# Fitting a helical minibinder to a Rhizobium tautomerase

The surface this binder covers is made mostly of loops. The target, a tautomerase family protein from Rhizobium, brings together its N-terminus, a loop carrying a proline and a tryptophan, and its C-terminal tail, with charged side chains scattered among them. Against this patch sits a 63-residue helical minibinder.

Target sequence: MPLYNIMTRANSLSSETKAALAAELTAFHSRFADVPTKWVHIVFLDYAADSGFSNGSPSPTVTLTLLIRSGRSAEYKRQLLAKIWELLQAATNAPDEEIVISLQEGDASNAMEMGKILPDVAAR

Starting binder: SPNFDEEGFWAELPKQKRYLVEKLNSGELSESEAMAFFRDFMAYYGADTDNAEDAFYQVMAQD

A model of the two together, with the target as the first chain:
């Protein structure tokens, strides 16, 4: 983990744009968090043109959900969100009112990756 | 362990983590080599190395 889910309207991002954004997010997150790039996972989910809504009306709404392990400071999370916003907006050209980013935190015991449930910080 | 320099360990951990991530990303170290390096870092500060693998993943998975 980190785990990104990015939802955009079908055909709003090219395969090239998705690949470039995934590479940028992966490199940024690895440097920012000091986490190996191979532990960063990103999935793009295209939704049908009639399935996005903002302000109650059809919209090319852009959502990004990021799951990380809990334990980072509020300032760290604010900086993480700010950089993700910058990269996502540059890639989509979407206005502020059409983008929502949600950062979600979980306990290490609630995640399984690389075939393991990774240990908690009990040895700290 | 009564000989564990906990203060020194925590002070150095961010630098060691950054080094290991850099070497893993470049491919200069394999995962097993990075784990061995981390175990040696733990031993230098007097930490119990019996759980070095778990400690390595715990540190490297902080995201």
């Amino acid at each position: 983990m980190p785990l990104y889910n990015i939802m955009t309207r079908a055909n709003s991002l090219s395969s090239e744009t998705k690949a470039a954004l995934a590479a940028e997010l992966t490199a940024f997150h690895s440097r920012f968090a000091d986490v190996p790039t191979k532990w960063v996972h990103i999935v793009f989910l295209d939704y049908a043109a009639d399935s996005g809504f903002s302000n109650g009306s059809p919209s090319p709404t852009v959502t990004l959900t990021l799951l990380i392990r809990s334990g980072r400071s509020a300032e760290y999370k604010r900086q993480l969100l700010a950089k993700i916003w910058e990269l996502l907006q540059a890639a989509t050209n979407a206005p502020d009112e059409e983008i929502v980013i949600s950062l979600q935190e979980g306990d290490a015991s609630n995640a399984m990756e690389m075939g393991k449930i990774l240990p908690d910080v009990a040895a700290r | 362990s009564p000989n564990f320099d906990e203060e020194g360990f925590w002070a150095e951990l961010p630098k060691q983590k950054r080094y290991l991530v850099e070497k893993l990303n470049s491919g200069e170290l394999s995962e097993s080599e990075a784990m061995a390096f981390f175990r040696d870092f733990m031993a230098y500060y007097g930490a119990d190395t019996d759980n070095a693998e778990d400690a390595f993943y715990q540190v490297m998975a902080q995201d």

At the start, binder helix 1 runs along target residues D34 to T37, helix 3 lies against the target's W39 and tail, and the binder's last residue reaches the target's N-terminus. Each round mutates the parent sequence, meaning the best design so far, and is compared with it. Every structure and outcome here comes from prediction, and no affinity has been measured.

## Round 1: A55Y

Binder A55, in helix 3, has no steady contact with the target. Our calculations indicate that A55Y is roughly neutral toward complex formation. The tyrosine finds no lasting partner either, which probably explains the indifference. The parent sequence stays.

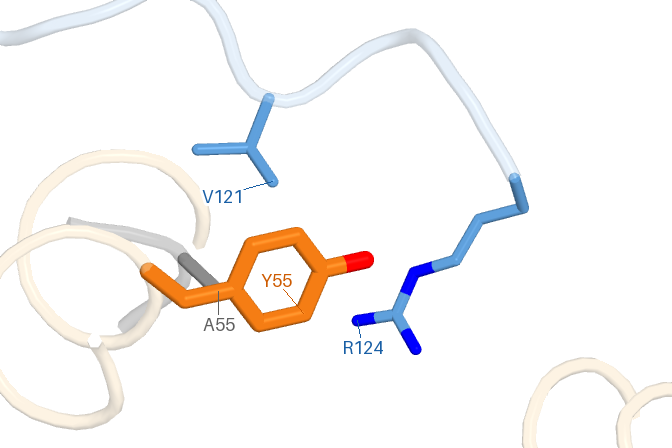
A55Y near target V121 and R124, with the old side chain in gray, the new one in orange and target residues in blue. Dashes in these pictures mark polar contacts in a single prediction; the description keeps to bonds found in a majority of the models.

## Round 2: D63M

The binder's terminal D63 rests against target M1, P2 and I68, and hydrogen bonds to H29, Y76 and the R69 backbone. The D63M variant shows poorer predicted binding and is dropped. It cannot be placed reliably on the target, perhaps because this parent depends on the aspartate as an anchor.

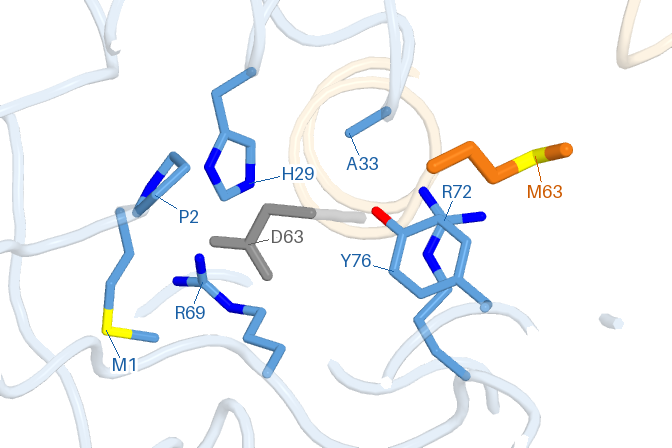
D63M laid onto the earlier pose, with target M1, P2, H29, R69, R72 and Y76.

## Round 3: V21T and Q58A

In binder helix 1, V21 lies against target D34, V35 and P36. In helix 3, Q58 covers target P119 to V121 and hydrogen bonds to the D120 backbone. Together, the substitutions greatly enhance predicted affinity, and both enter the parent sequence.

Threonine keeps valine's branched shape but adds a hydroxyl, and T21 now hydrogen bonds to the target's D34 backbone. A58 gives up a hydrogen bond yet touches the same tail residues, perhaps letting the helix sit more snugly. This round cannot divide the credit.

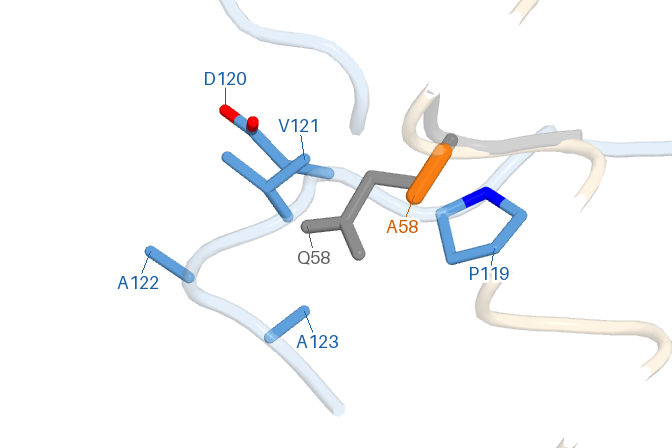
Q58A beside the target tail from P119 to A123.

## Round 4: E53M and A58E

Binder E53 forms a salt bridge with target K116, while A58 sits against P119 to V121. Our calculations indicate that this pair disfavors complex formation, so it is set aside. M53 loses the salt bridge and gains no steady contact. E58 hydrogen bonds to the target's V121 backbone but brings its negative charge close to D120. Either change could be costly.

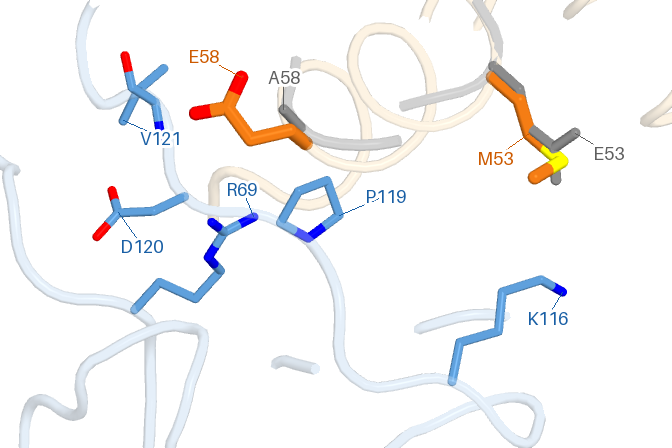
A58E and E53M with target R69, K116, P119, D120 and V121.

## Round 5: D63M

D63M returns, now alongside T21 and A58. Binder D63 still nestles against target M1, P2 and I68 with the same hydrogen bonds. This variant shows better predicted binding and becomes the parent sequence.

The pose shifts. M63 leans on target V121, and its backbone hydrogen bonds to R72. Binder E6 and E31 gain salt bridges to target R124 and K38, T21 reaches P36, and binder K17 escapes the like charge of R72. Binder Y57 loses a hydrogen bond to K116, and A58 leaves V121. The mutations from round 3 may hold the binder well enough for its end to take up a new position.

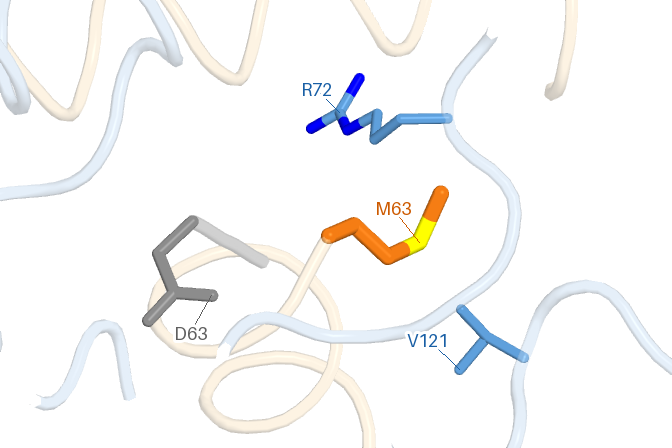
D63M with target R72 and V121, the old binder laid onto the new pose.

## Round 6: A58K

Binder A58 now rests on target P119. The A58K substitution sharply reduces predicted affinity and is rejected. No dependable pose emerges. A lysine might seem a good match for the target's D120, but it may simply be too long for this spot.

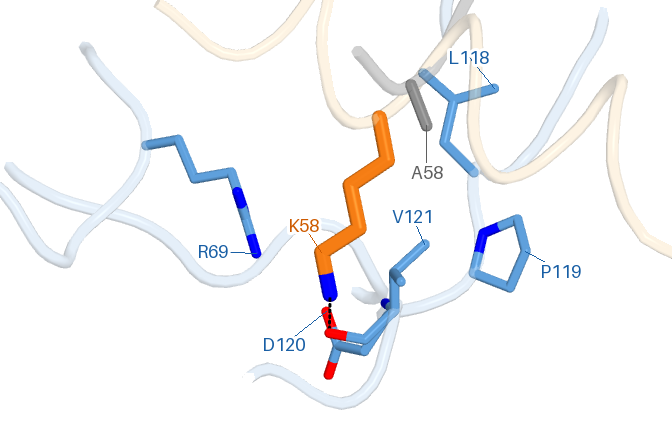
A58K with target R69 and L118 to V121.

## Round 7: M35V and M63D

Binder M35, in helix 2, makes no steady target contact, while M63 touches target V121 and R72. Our calculations indicate that the pair disfavors complex formation, and the parent sequence stands.

The new valine stays off the interface. D63 returns to the target's N-terminus, binder K17 again approaches R72, and the salt bridge from binder E6 to R124 disappears. This looks like round 5 in reverse, though an indirect effect of M35V cannot be excluded.

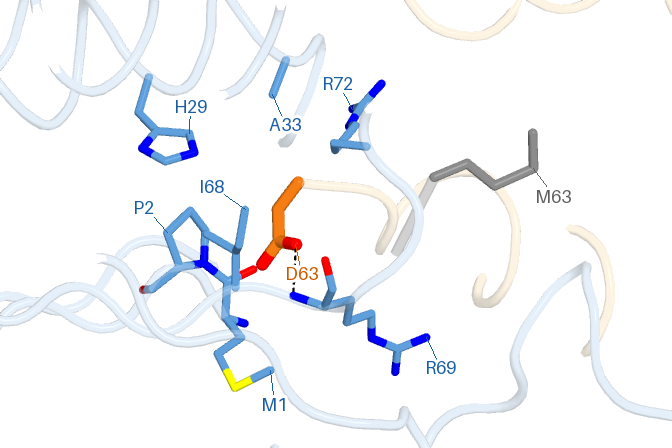
M63D with target M1, P2, H29, I68, R69 and R72, the old binder laid onto the new pose.

## Round 8: F56W

Binder F56, in helix 3, lies against target W39. The F56W variant shows much poorer predicted binding and is discarded. Its placement is uncertain, suggesting that the larger ring system does not fit where the phenyl ring does.

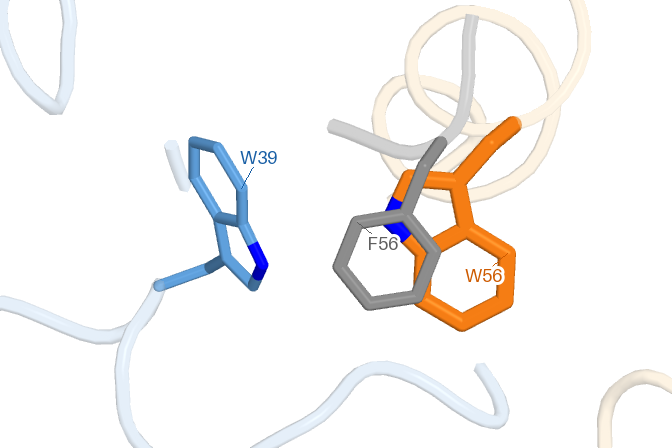
F56W beside target W39.

## Round 9: D54Y and M60F

In binder helix 3, D54 pairs with target K116 and touches P119, while M60 lies across P36 and W39. The substitutions greatly reduce predicted affinity, and neither is kept. There is no trustworthy pose to inspect. Removing a salt bridge could be responsible, as could replacing flexible methionine with a rigid ring.

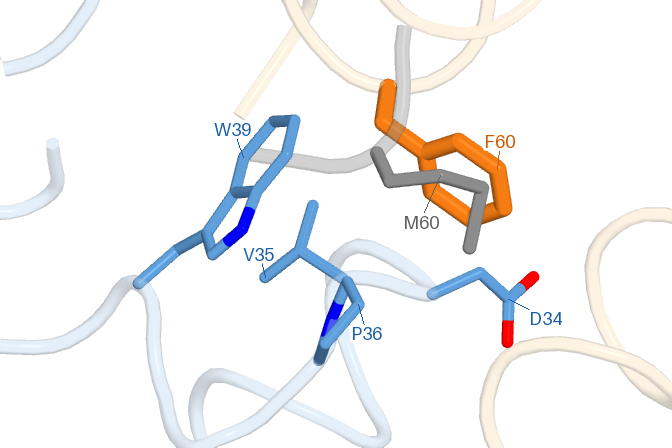
M60F with target D34, V35, P36 and W39.

## Round 10: R18G

Binder R18, in helix 1, forms a salt bridge with target D34. Our calculations indicate that R18G disfavors complex formation, so arginine stays. Glycine only grazes D34, and the distant salt bridge between binder E6 and target R124 also goes. The lost charge pairing is the likely cause, and glycine may loosen the helix too.

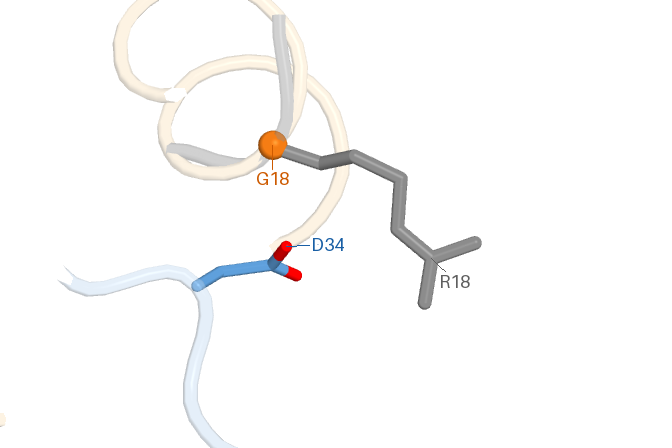
R18G opposite target D34.

## Round 11: T21V

Binder T21 sits on target D34 to P36 and hydrogen bonds to the D34 backbone. The T21V variant shows far poorer predicted binding and is dropped. It has no convincing pose. Since valine and threonine are nearly the same size, this points to the hydroxyl, and suggests that V21T contributes to the gain in round 3.

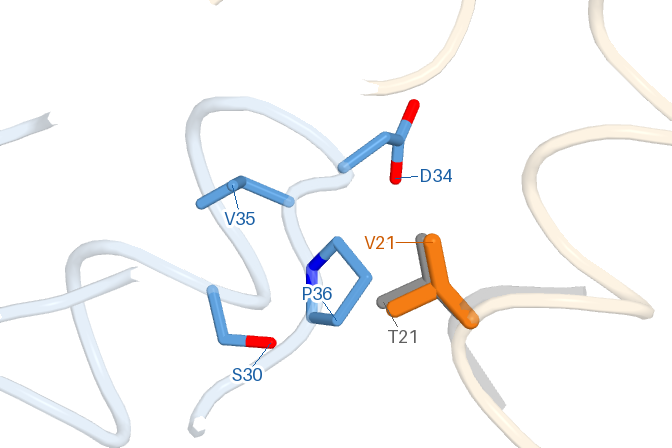
T21V with target S30, D34, V35 and P36.

## Round 12: A58P

Binder A58 meets target P119 from within helix 3. The A58P substitution strongly reduces predicted affinity, and alanine remains. The pose is unresolved. Proline is compact, but it lacks the amide hydrogen a helix needs and may distort this one.

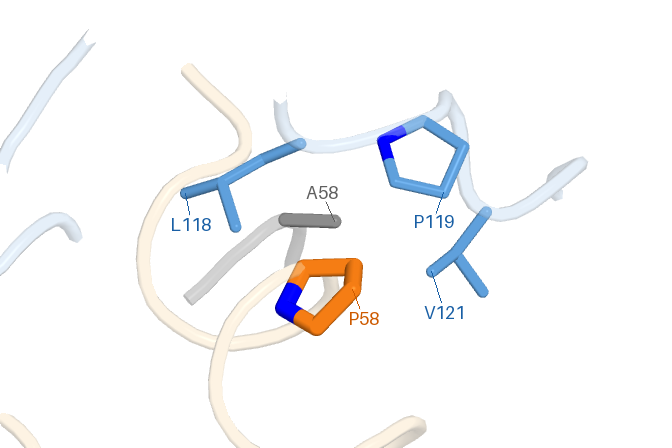
A58P beside target L118, P119 and V121.

## Round 13: N25L and A58N

Binder N25, in helix 1, hydrogen bonds to target S30 and to both the side chain and backbone of T37. A58 touches target P119. Our calculations indicate that the pair strongly disfavors complex formation, and it is rejected. No reliable pose results. Leucine cannot make those side-chain hydrogen bonds, and asparagine may crowd the target's tail, but the effects cannot be separated.

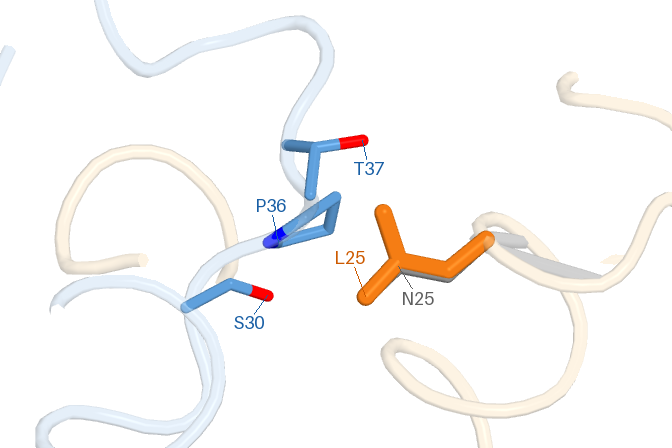
N25L laid onto the earlier pose, with target S30, P36 and T37.

## Round 14: Y57M and A61R

Binder Y57 spans target W39, M114 and L118, and A61, a helical turn away, also touches W39. The double variant shows much poorer predicted binding and is set aside. The complex is too uncertain to read. Methionine gives up a broad aromatic face, while arginine puts bulk and charge where a methyl group fitted, and either might disrupt the packing.

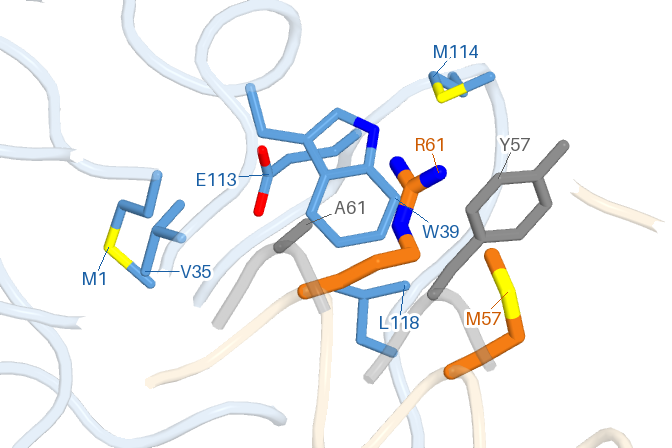
A61R and Y57M with target M1, V35, W39, E113, M114 and L118.

## Round 15: L24E and F56H

Binder L24 lies on target P36, and F56 on W39. These substitutions greatly reduce predicted affinity, so the parent sequence is unchanged. E24 gains a salt bridge to target K38, but H56 has no steady contact, and binder N25, E31 and D54 each lose some packing. An exposed charge pair seems a poor trade for hydrophobic cover over P36 and W39.

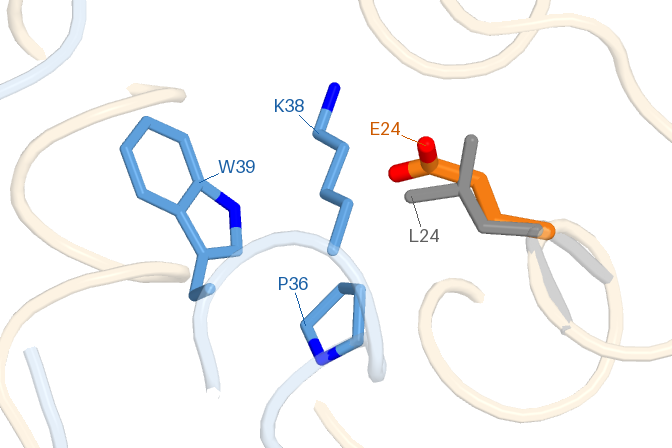
L24E with target P36, K38 and W39.

## Round 16: W10F

Binder W10, in helix 1, touches target V121. Our calculations indicate that W10F is about neutral toward complex formation, and tryptophan is retained. Phenylalanine still reaches V121, so the smaller ring appears sufficient. The salt bridge from binder E6 to target R124 vanishes, which suggests it is not essential.

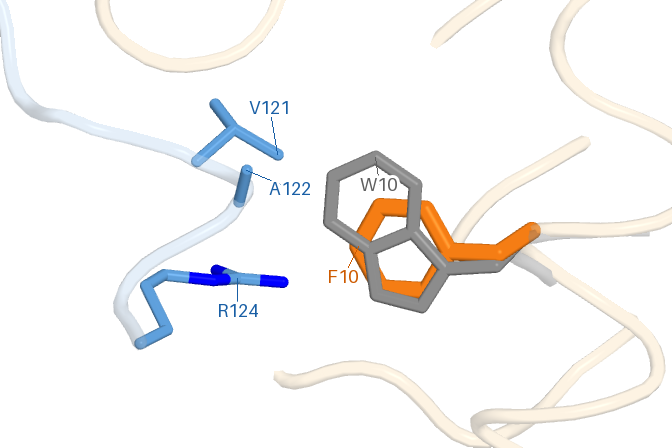
W10F with target V121, A122 and R124.

## Round 17: Y57F and M60F

Binder Y57 contacts target W39, M114 and L118, while M60 covers P36 and W39. This variant shows far poorer predicted binding and is discarded. No credible pose is found. M60F also appears in round 9, making it a suspect, but it is never tested alone and the tyrosine's hydroxyl may matter too.

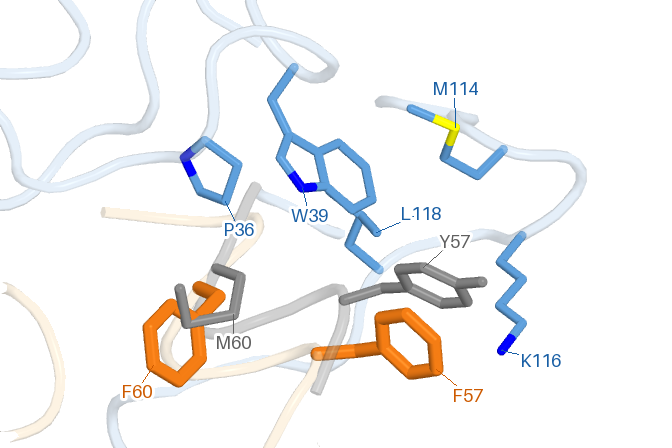
Y57F and M60F with target P36, W39, M114, K116 and L118.

## Round 18: Y57I

Here only binder Y57 changes, at its seat on target W39, M114 and L118. The Y57I substitution sharply reduces predicted affinity and is not kept. The binder's position becomes uncertain. Hydrophobicity alone seems insufficient, and a short, branched side chain probably cannot match tyrosine's reach and shape.

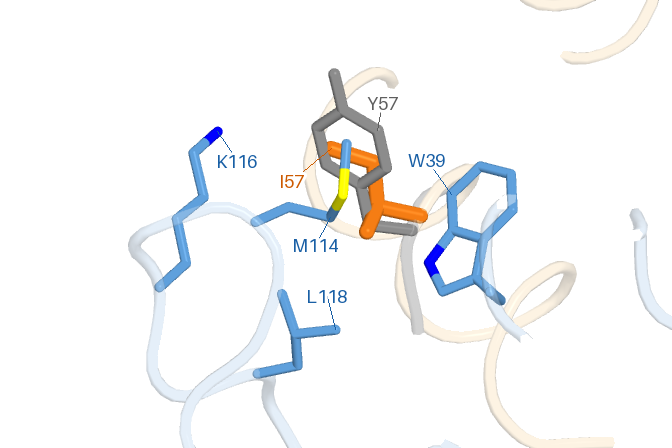
Y57I with target W39, M114, K116 and L118.

## Round 19: A55Y

In the current parent sequence, binder A55 just brushes target P119 and V121. Our calculations indicate that A55Y favors complex formation, and it is carried forward.

The tyrosine settles against both residues. Binder A58 regains contact with V121, and A61 forms a backbone-to-backbone hydrogen bond with target M1. In round 1, the same ring had no partner, so the intervening mutations and shift in pose have probably brought the tail within reach.

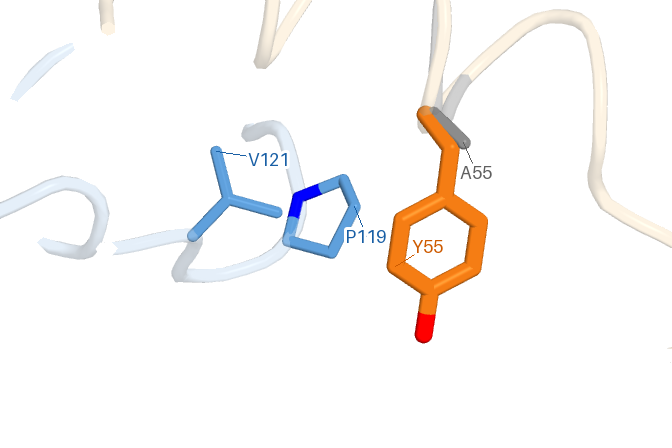
A55Y with target P119 and V121.

## The resulting design

The best design overall carries V21T, A55Y, Q58A and D63M. Its interface is modelled with confidence, and its predicted binding is far better than that of the starting binder.

Final binder: SPNFDEEGFWAELPKQKRYLTEKLNSGELSESEAMAFFRDFMAYYGADTDNAEDYFYAVMAQM

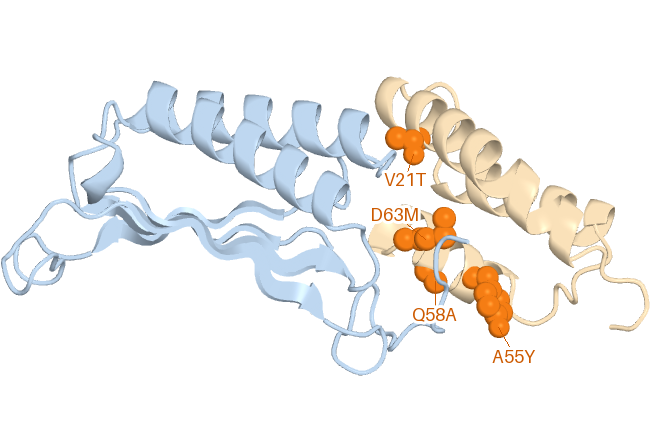
The whole final complex, with the target in pale blue, the binder in pale orange and side chains that differ from the start as orange spheres.

## What this target wants

Along the target's S30 to T37 stretch, the predictions favor well-placed polar groups: a threonine at binder position 21 for the D34 backbone and an arginine at 18 for the D34 charge. Binder N25 supplies hydrogen bonds to S30 and T37, although it is never changed alone.

Around target P36 and W39, they favor a closely fitted, largely hydrophobic face made of binder L24, F56, Y57, M60 and A61. The evidence is most direct for phenylalanine at 56 and tyrosine at 57. Every tested variant that alters this face is predicted to bind far worse, so added bulk and charge are best avoided.

At the target's tail, the predictions favor alanine at binder position 58, where longer side chains and proline fare less well, and support keeping acidic E53 and D54 near target K116. Position 10 accepts tryptophan or phenylalanine. Methionine at 63 and tyrosine at 55 are favored against target V121, but only once the earlier mutations are in place, so both need judging in the context of the whole binder.